The starting design was a 75-residue minibinder that laid two helices against a site made largely of loops on an AbfB domain-containing protein from Nostoc. All structures and binding effects described here were computed, and none was measured.

Target sequence: MRAFNFPNFYVRHRNFLGEISSLSSSLDRADARFTVRSGLASSNCVSFESSNFPGYYLRHQSSRIRLNLNDNTNLFKDDATFCIKPGLASSTNVSFRSYNFPTYYMRHRNGELYIDPYSTNSLFLNDATFILVAPFIP

Starting binder sequence: DPELKRLLRMFLIFKLLVKELGEEGNVKDIKKYYGQTQEALKNQRKASKDPEMKKAYEKVMAEEKKIFEAAIAAQ

A model of the two together, with the target as the first chain:
Amino acid sequence: MRAFNFPNFYVRHRNFLGEISSLSSSLDRADARFTVRSGLASSNCVSFESSNFPGYYLRHQSSRIRLNLNDNTNLFKDDATFCIKPGLASSTNVSFRSYNFPTYYMRHRNGELYIDPYSTNSLFLNDATFILVAPFIP
Amino acid sequence: DPELKRLLRMFLIFKLLVKELGEEGNVKDIKKYYGQTQEALKNQRKASKDPEMKKAYEKVMAEEKKIFEAAIAAQ
């Protein structure tokens, strides 16, 4: 997953937090690898499992995207579930709507990942649009 | 057992990635990744309800330490 408005920057975890950054080392590339799973709270949505930390998922907590161990609570499952939508700045790309905060979208701010409420502001629409990269999983 | 499968996958990835980082000469990232995996294993051990899995987490943590020390010594 790459940022639409910063296409050299990839969605990754760093120190168990979600961010976008350029990838330079083998560790950076590993931190950017996620398996797209059936949504933990809804099969109509998805969840993002880290490839180098199996059992860890991207989830929002206090609006910040984090990489945390799935504790199988309903709260965790809800927080870790995102619904794929047409990209808010580019319909050939994607945006990720929060399952449990359905007016909120995943977006980057100053290189960090958050969920924030939908806005018609151009910066928000661009920051909340992502490019899926191959391989796209089944 | 899904929990055991996830642990063994994490360990396999650790071995492969530390080897690759060592070939790159990337000592800083070896140290960072080792610290992160040890923290993750400790947290998973604490969260696990299965006494046999708690032992498995401890064993993998010890094996990672051996691999880490060997990788640093080879630099």
């Amino acid at each position: 997953m790459r940022a639409f408005n910063f296409p050299n920057f990839y969605v990754r975890h760093r120190n168990f937090l979600g961010e976008i950054s350029s990838l330079s080392s083998s560790l950076d590339r590993a931190d950017a690898r996620f398996t797209v799973r059936s949504g933990l709270a809804s099969s109509n949505c998805v969840s993002f499992e880290s490839s180098n930390f199996p059992g860890y998922y991207l989830r929002h907590q206090s609006s910040r995207i984090r990489l945390n161990l799935n504790d199988n609570t309903n709260l965790f499952k809800d927080d870790a579930t995102f619904c794929i939508k047409p990209g808010l700045a580019s319909s050939t790309n994607v945006s990720f709507r929060s399952y449990n905060f359905p007016t909120y979208y995943m977006r980057h701010r100053n290189g960090e990942l958050y969920i924030d409420p939908y806005s018609t502001n151009s910066l928000f629409l661009n920051d909340a649009t992502f490019i899926l990269v191959a391989p796209f999983i089944p | 057992d899904p929990e055991l499968k996830r642990l063994l996958r994490m360990f396999l990835i650790f071995k492969l990635l530390v080897k690759e980082l060592g070939e790159e000469g990337n000592v800083k990232d070896i140290k960072k990744y080792y610290g992160q995996t040890q923290e993750a294993l400790k947290n998973q051990r604490k969260a696990s309800k299965d006494p046999e899995m708690k032992k498995a987490y401890e064993k993998v943590m010890a094996e990672e330490k051996k691999i880490f020390e060997a990788a640093i010594a080879a630099q």

Along the binder's first helix, R6, R9, M10 and I13 covered target N52, F53 and P54, while L17, E20, L21 and E24 gathered around target S26. The second helix ran from target S25 and L27, past F16 and F53, to Y56 and L69. This design was the initial template, meaning the best design so far, from which each variant was made and against which it was judged.

The first variant, E24P+K32N, seemed to leave predicted affinity far lower, and no reliable bound structure emerged. Binder E24 had hydrogen-bonded to target S26 and formed a salt bridge with target R29. Proline can do neither with its side chain and tends to disrupt helices. Binder K32 had rested on target L27, near the like charges of R12 and R14, and the effect of replacing it could not be separated.

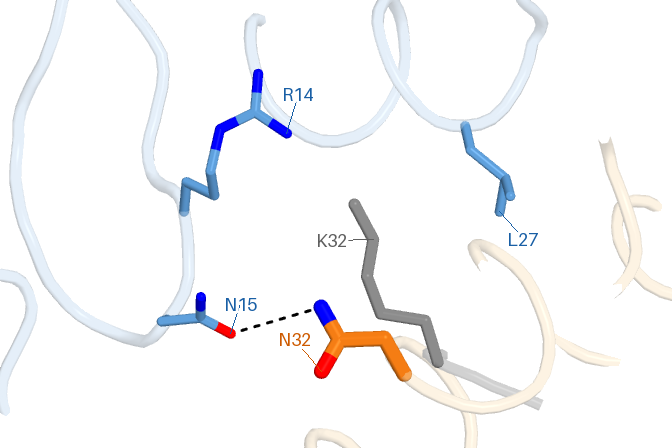
K32N beside target R14, N15 and L27, with the old side chain gray, the new one orange and target residues blue. The close-ups each come from a single predicted structure, whose polar contacts are dashed; the discussion ignores those that don't recur across predictions.

Swapping in E24K+A40L+Q44F gave a much weaker predicted binder, again with no dependable placement. Lysine put a positive charge where glutamate had paired with target R29. Binder A40 had fitted against target F53 and Y56, and Q44 against Y56 and L69, so crowding by the larger replacements may have contributed too.

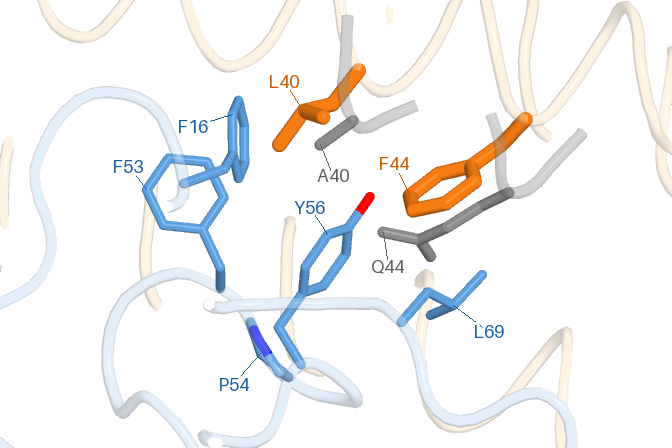
A40L+Q44F with target F16, F53, P54, Y56 and L69.

E24S alone appeared to impair modelled binding and left the binding mode uncertain. Serine can form hydrogen bonds, but it is short and uncharged. Glutamate's reach toward target S26, its charge opposite R29, or both probably mattered.

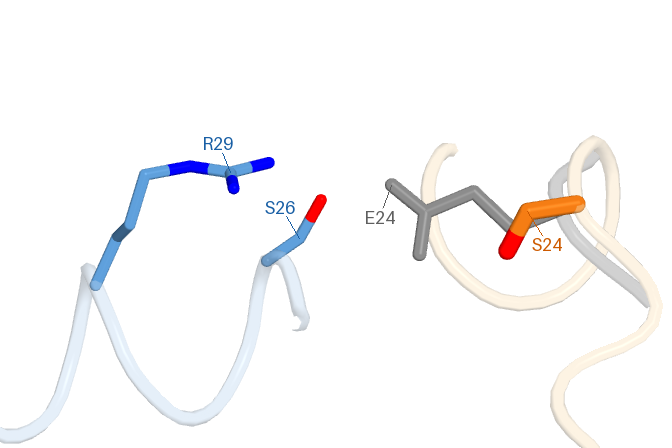
E24S with target S26 and R29.

With E20D+E24L+Q36I, predicted affinity fell steeply and no convincing complex formed. Binder E20 and E24 had both hydrogen-bonded to target S26, and binder Q36 to target N15. Shortening the first and making the others hydrophobic put polar contacts at risk on both helices.

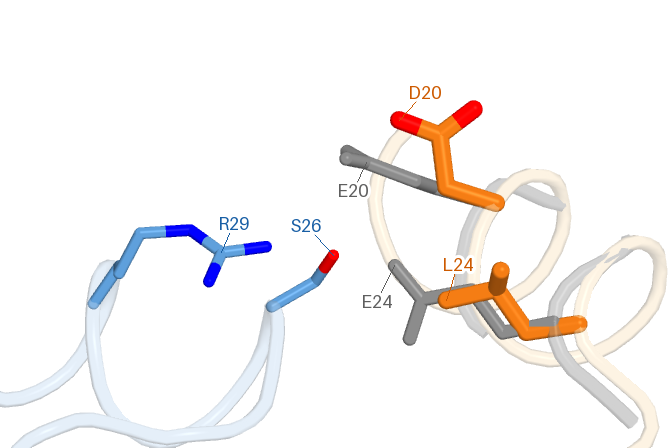
E20D+E24L laid onto the template's pose, with target S26 and R29.

Introducing R6D+L21P+A40D also made a far weaker binder in the calculations, with no settled position. Binder R6 had lain on target P54, and L21 on target S26 and L27. The proline could have distorted the first helix, while aspartate at position 40 brought a charge to the target's aromatic F53 and Y56.

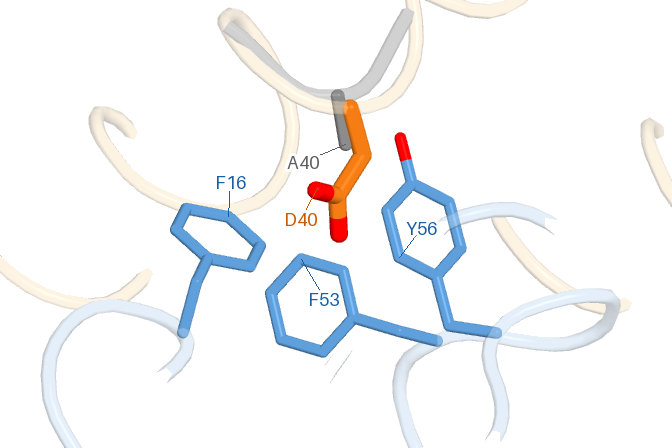
A40D superimposed on the template's pose, with target F16, F53 and Y56.

R6F+T37W+Q44I appeared to damage predicted binding severely, and the variant could not be placed reliably. The original residues had touched target P54, F53 and the Y56/L69 pair, respectively. A hydrophobic surface does not accept every hydrophobic shape, and tryptophan may have been too large for threonine's place, although no mutation was isolated.

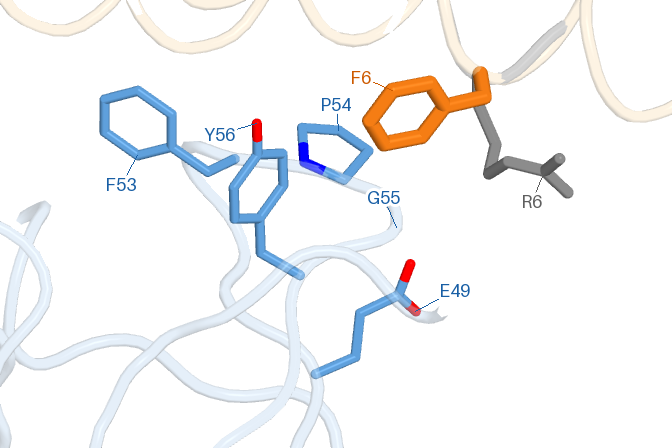
R6F laid onto the template's pose, with target E49, F53, P54, G55 and Y56.

R6Q+E39D seemed to leave computed affinity lower. Binder Q6 kept the contact with target P54 and added G55, whereas D39 lost the faint contact that E39 had made with target F16. These small shifts did not clearly explain the decline.

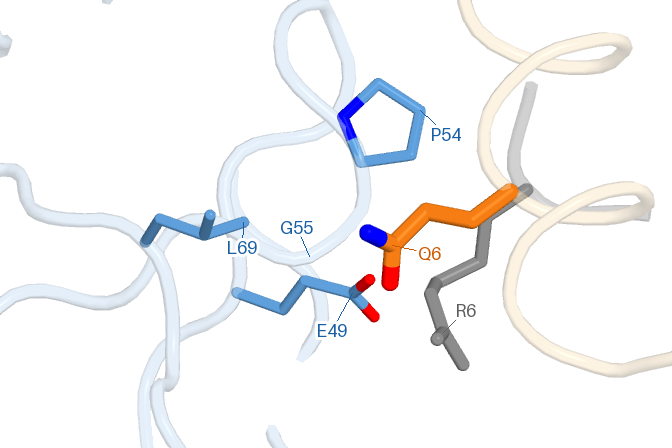
R6Q with target E49, P54, G55 and L69.

Swapping in Y33A+Q36I weakened the modelled interaction greatly and left no trustworthy structure. Binder Y33 had bridged target L27 and F53, which alanine is too small to do. Binder Q36 had combined packing on target F16 and F53 with a hydrogen bond to N15, which isoleucine's side chain cannot supply.

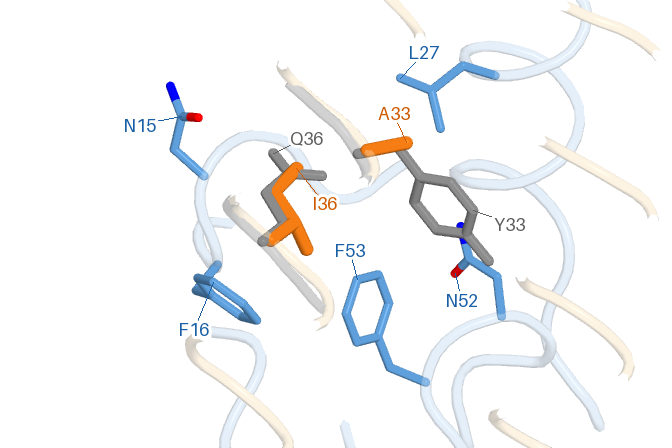
Y33A+Q36I superimposed on the template's pose, with target N15, F16, L27, N52 and F53.

L21F appeared to impair predicted binding, and the binder's position became uncertain. Leucine had nestled against target S26 and L27. Phenylalanine is also hydrophobic, so its larger, flat ring probably suited the space less well.

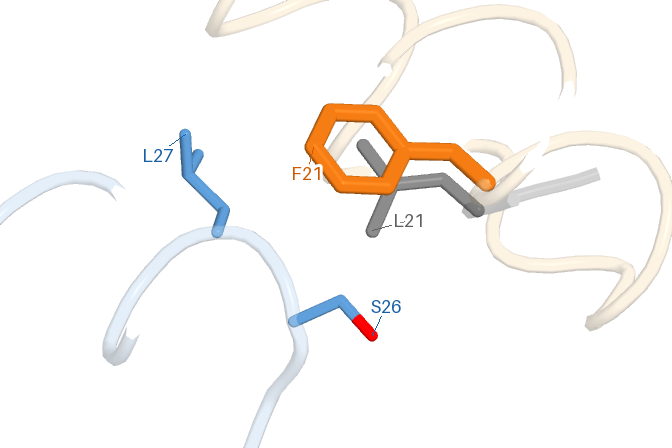
L21F with target S26 and L27.

E20Q+Q36E seemed to raise predicted affinity. Binder Q20 only grazed target S26, giving up the hydrogen bond made by E20. Binder E36 still packed on target F16 and F53 and hydrogen-bonded to the backbone of N15, where a carboxylate can accept a bond from an amide NH. That contact may have helped, but E36 also lay near the like charge of target D31, and binder E24 lost its salt bridge to target R29. Neither mutation could be credited alone, and the pair was carried forward as the new template.

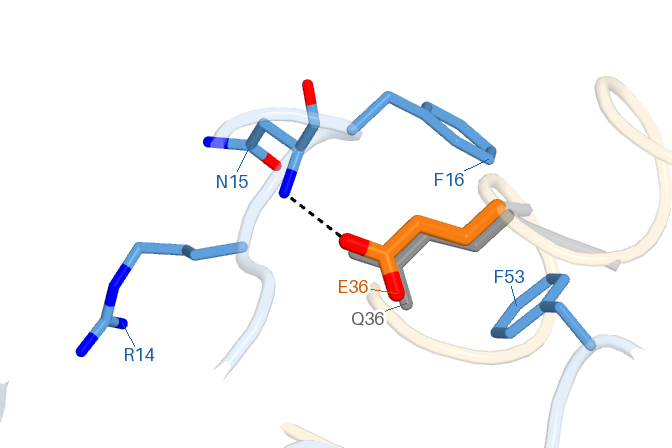
Q36E with target R14, N15, F16 and F53.

Adding L17Q+T37E made the binder far weaker by prediction, with no reliable docking. Binder L17 had packed on target S26 and L27, and T37 on target F53. Polar or charged groups pay a price for shedding water against nonpolar side chains, which may explain the loss.

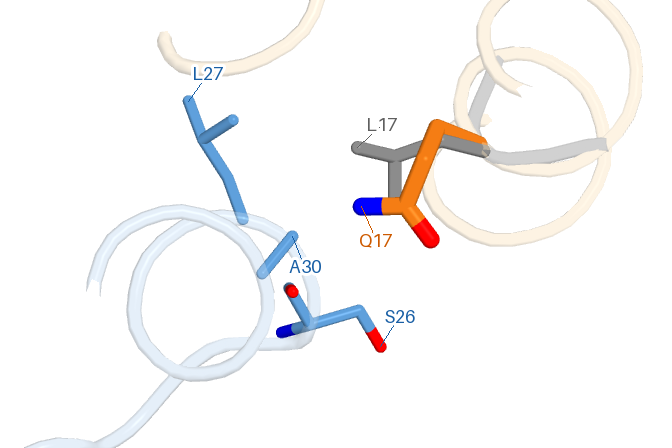
L17Q laid onto the template's pose, with target S26, L27 and A30.

N26K+E39F+Q44E appeared to improve modelled binding. In the binder's loop, K26 packed on target S25, which asparagine had only brushed. Binder F39 kept the contact with target F16, now between aromatic side chains, and E44 added a hydrogen bond to target Y56 while still packing on Y56 and L69.

Elsewhere, binder R6 gained a hydrogen bond to the backbone of target P54 and contact with L69, and binder I13 reached P54. In exchange, binder E36 left target F53 and binder A40 left Y56. The gain belonged to the three mutations as a group, and all entered the template.

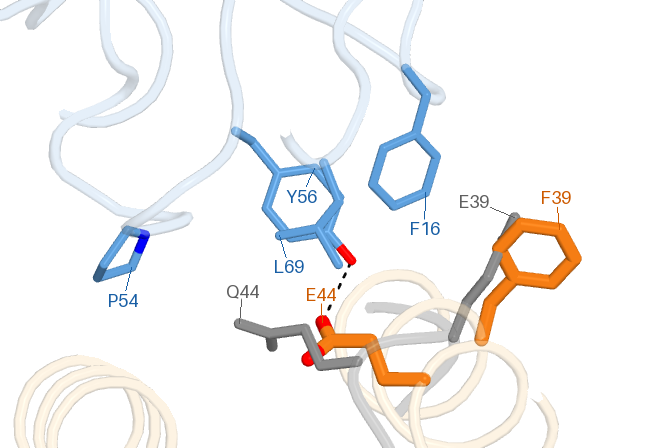
E39F+Q44E with target F16, P54, Y56 and L69.

E24I+K32P left predicted affinity far lower and the complex ill-defined. In this template, binder E24 again paired with target R29 and bonded to both the side chain and backbone of S26. Isoleucine removed that polar group, while proline at position 32 threatened the second helix.

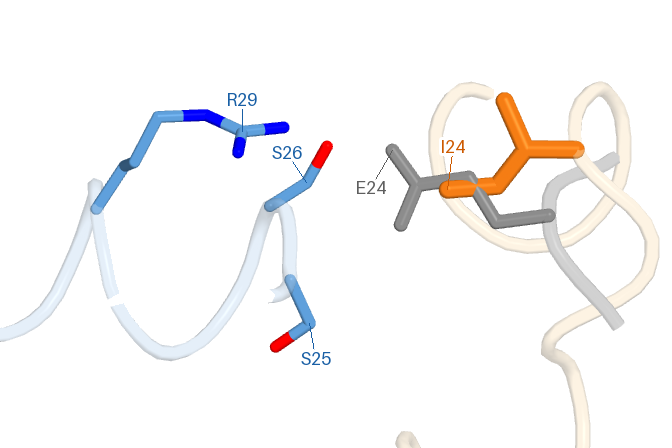
E24I superimposed on the template's pose, with target S25, S26 and R29.

Swapping in E44A produced a weaker predicted binder. Alanine lost the hydrogen bond to target Y56 and scarcely reached Y56 or L69. Binder E36 and A40 recovered their earlier contacts, while R6 and I13 lost their recent gains. This suggested that E44 helped set how the whole binder sat.

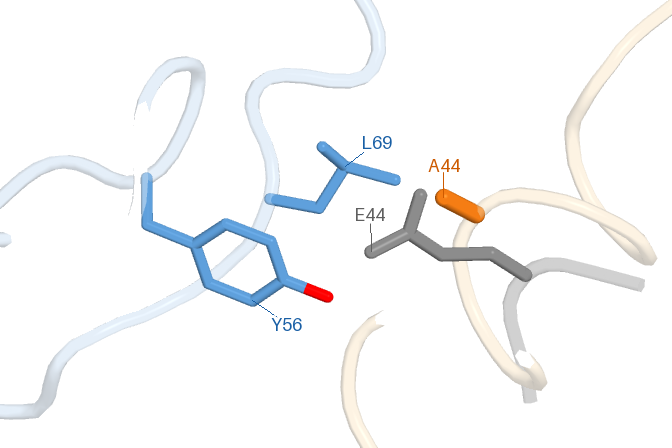
E44A with target Y56 and L69.

K32E appeared to impair computed binding. It replaced a repulsion from target R14 with a salt bridge, but brought the new carboxylate near target D31. Binder D29 also came close to target D28, and binder R6 lost contact with target L69. On this patch of mixed charge, the new repulsions may have outweighed the attraction.

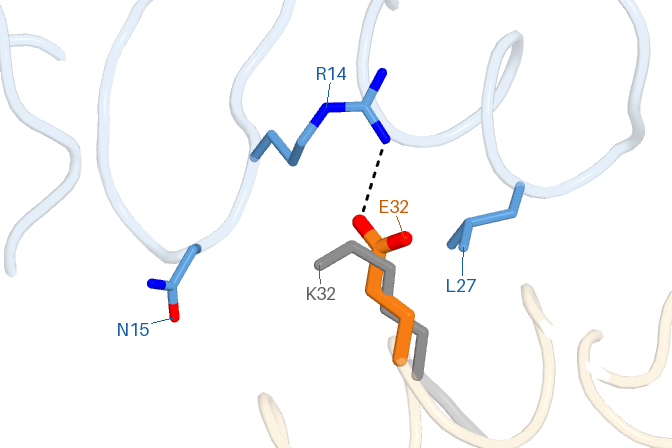
K32E with target R14, N15 and L27.

R6N+E24W+A40F seemed to lower predicted affinity sharply, leaving no credible bound structure. Binder R6 had spanned target P54 and L69, E24 had engaged target S26 and R29, and A40 had sat against target F16 and F53. Lost reach, lost charge and added bulk were all possible causes.

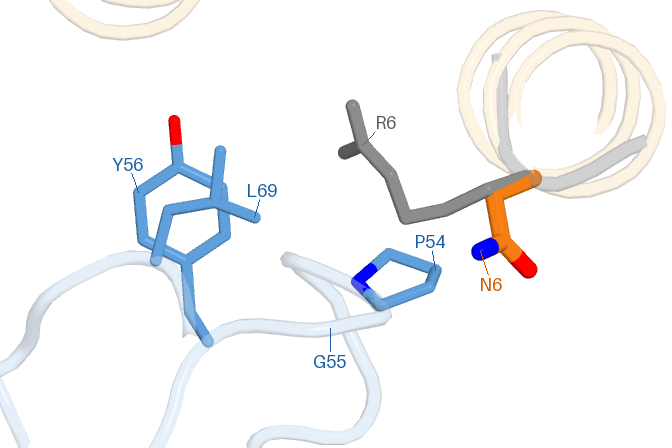
R6N laid onto the template's pose, with target P54, G55, Y56 and L69.

Swapping in L12S gave a stronger predicted binder. Neither leucine nor serine at this first-helix position touched the target consistently. Binder L17 lost contact with target A30, binder Q20 left target S26, and binder D29 approached the like charge of target D28. The contacts therefore did not explain the improvement. L12S joined the template.

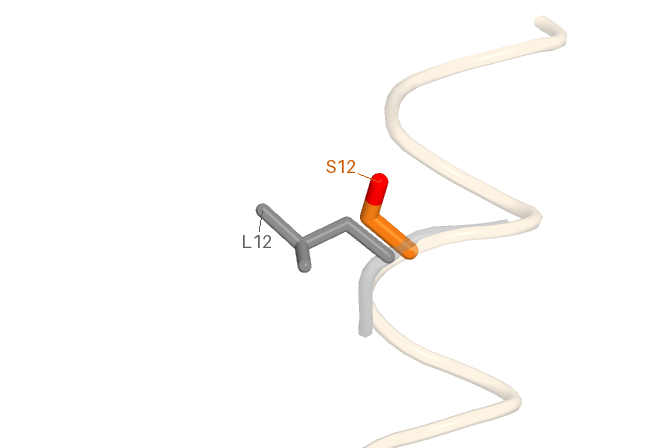
L12S, with no target residue close enough to be drawn.

E44K appeared to impair predicted binding. Lysine still packed on target Y56 and L69, but hydrogen-bonded to the backbone of P54 instead of to Y56. Binder R6 lost its own bond to that backbone, and binder M10 and I13 lost contact with target Y56 and P54, respectively, although L17, E36 and A40 regained contacts. Together with E44A, this suggested that packing by a long side chain was not enough, and that glutamate's hydrogen bond to Y56 mattered.

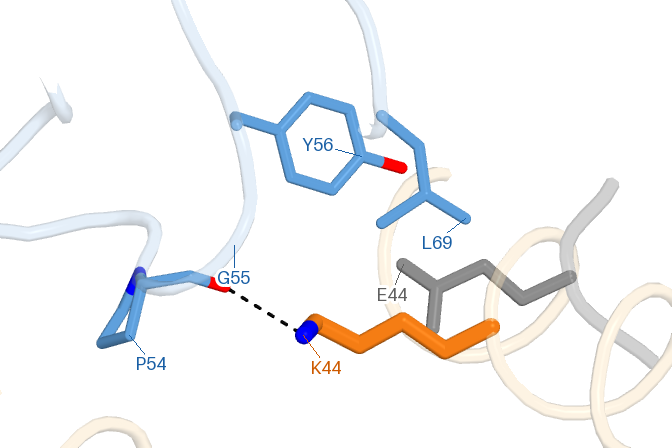
E44K with target P54, G55, Y56 and L69.

The best design overall carried L12S+E20Q+N26K+Q36E+E39F+Q44E. It was predicted to bind far better than the starting design, and its interface was modelled with confidence.

Final binder sequence: DPELKRLLRMFSIFKLLVKQLGEEGKVKDIKKYYGETQFALKNERKASKDPEMKKAYEKVMAEEKKIFEAAIAAQ

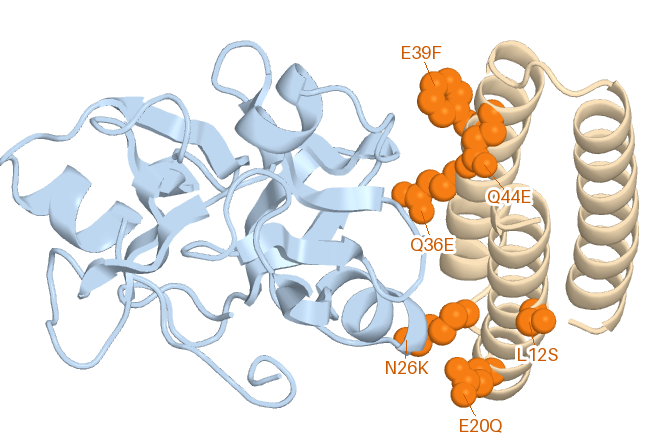
The whole final complex, with the target pale blue, the binder pale orange and side chains that differ from the start shown as orange spheres.

For this target, the predictions favored nonpolar packing with a polar anchor at each end. At one end, binder E24 engaged target S26 and R29. At the other, binder E44 bonded to target Y56, with R6 reaching P54 and L69 nearby. Single mutations supported glutamate at both anchors, as well as leucine over phenylalanine at binder position 21 and lysine over glutamate at 32.

Between the anchors, binder L17, L21 and Y33 covered target L27, while M10, Y33 and the compact T37 and A40 surrounded target F53. Binder E36 met the backbone of target N15, and F39 lay on target F16. Apart from L21, these preferences rested on contacts or combined mutations and were less certain, while the benefit of serine at binder position 12 remained unexplained.

The predictions argued against replacing either glutamate anchor or adding a salt bridge without regard to neighboring charges. More tentatively, they disfavored prolines in the helices, bulky or charged residues at binder positions 37 and 40, and loss of the hydrophobic cover over target L27 and F53.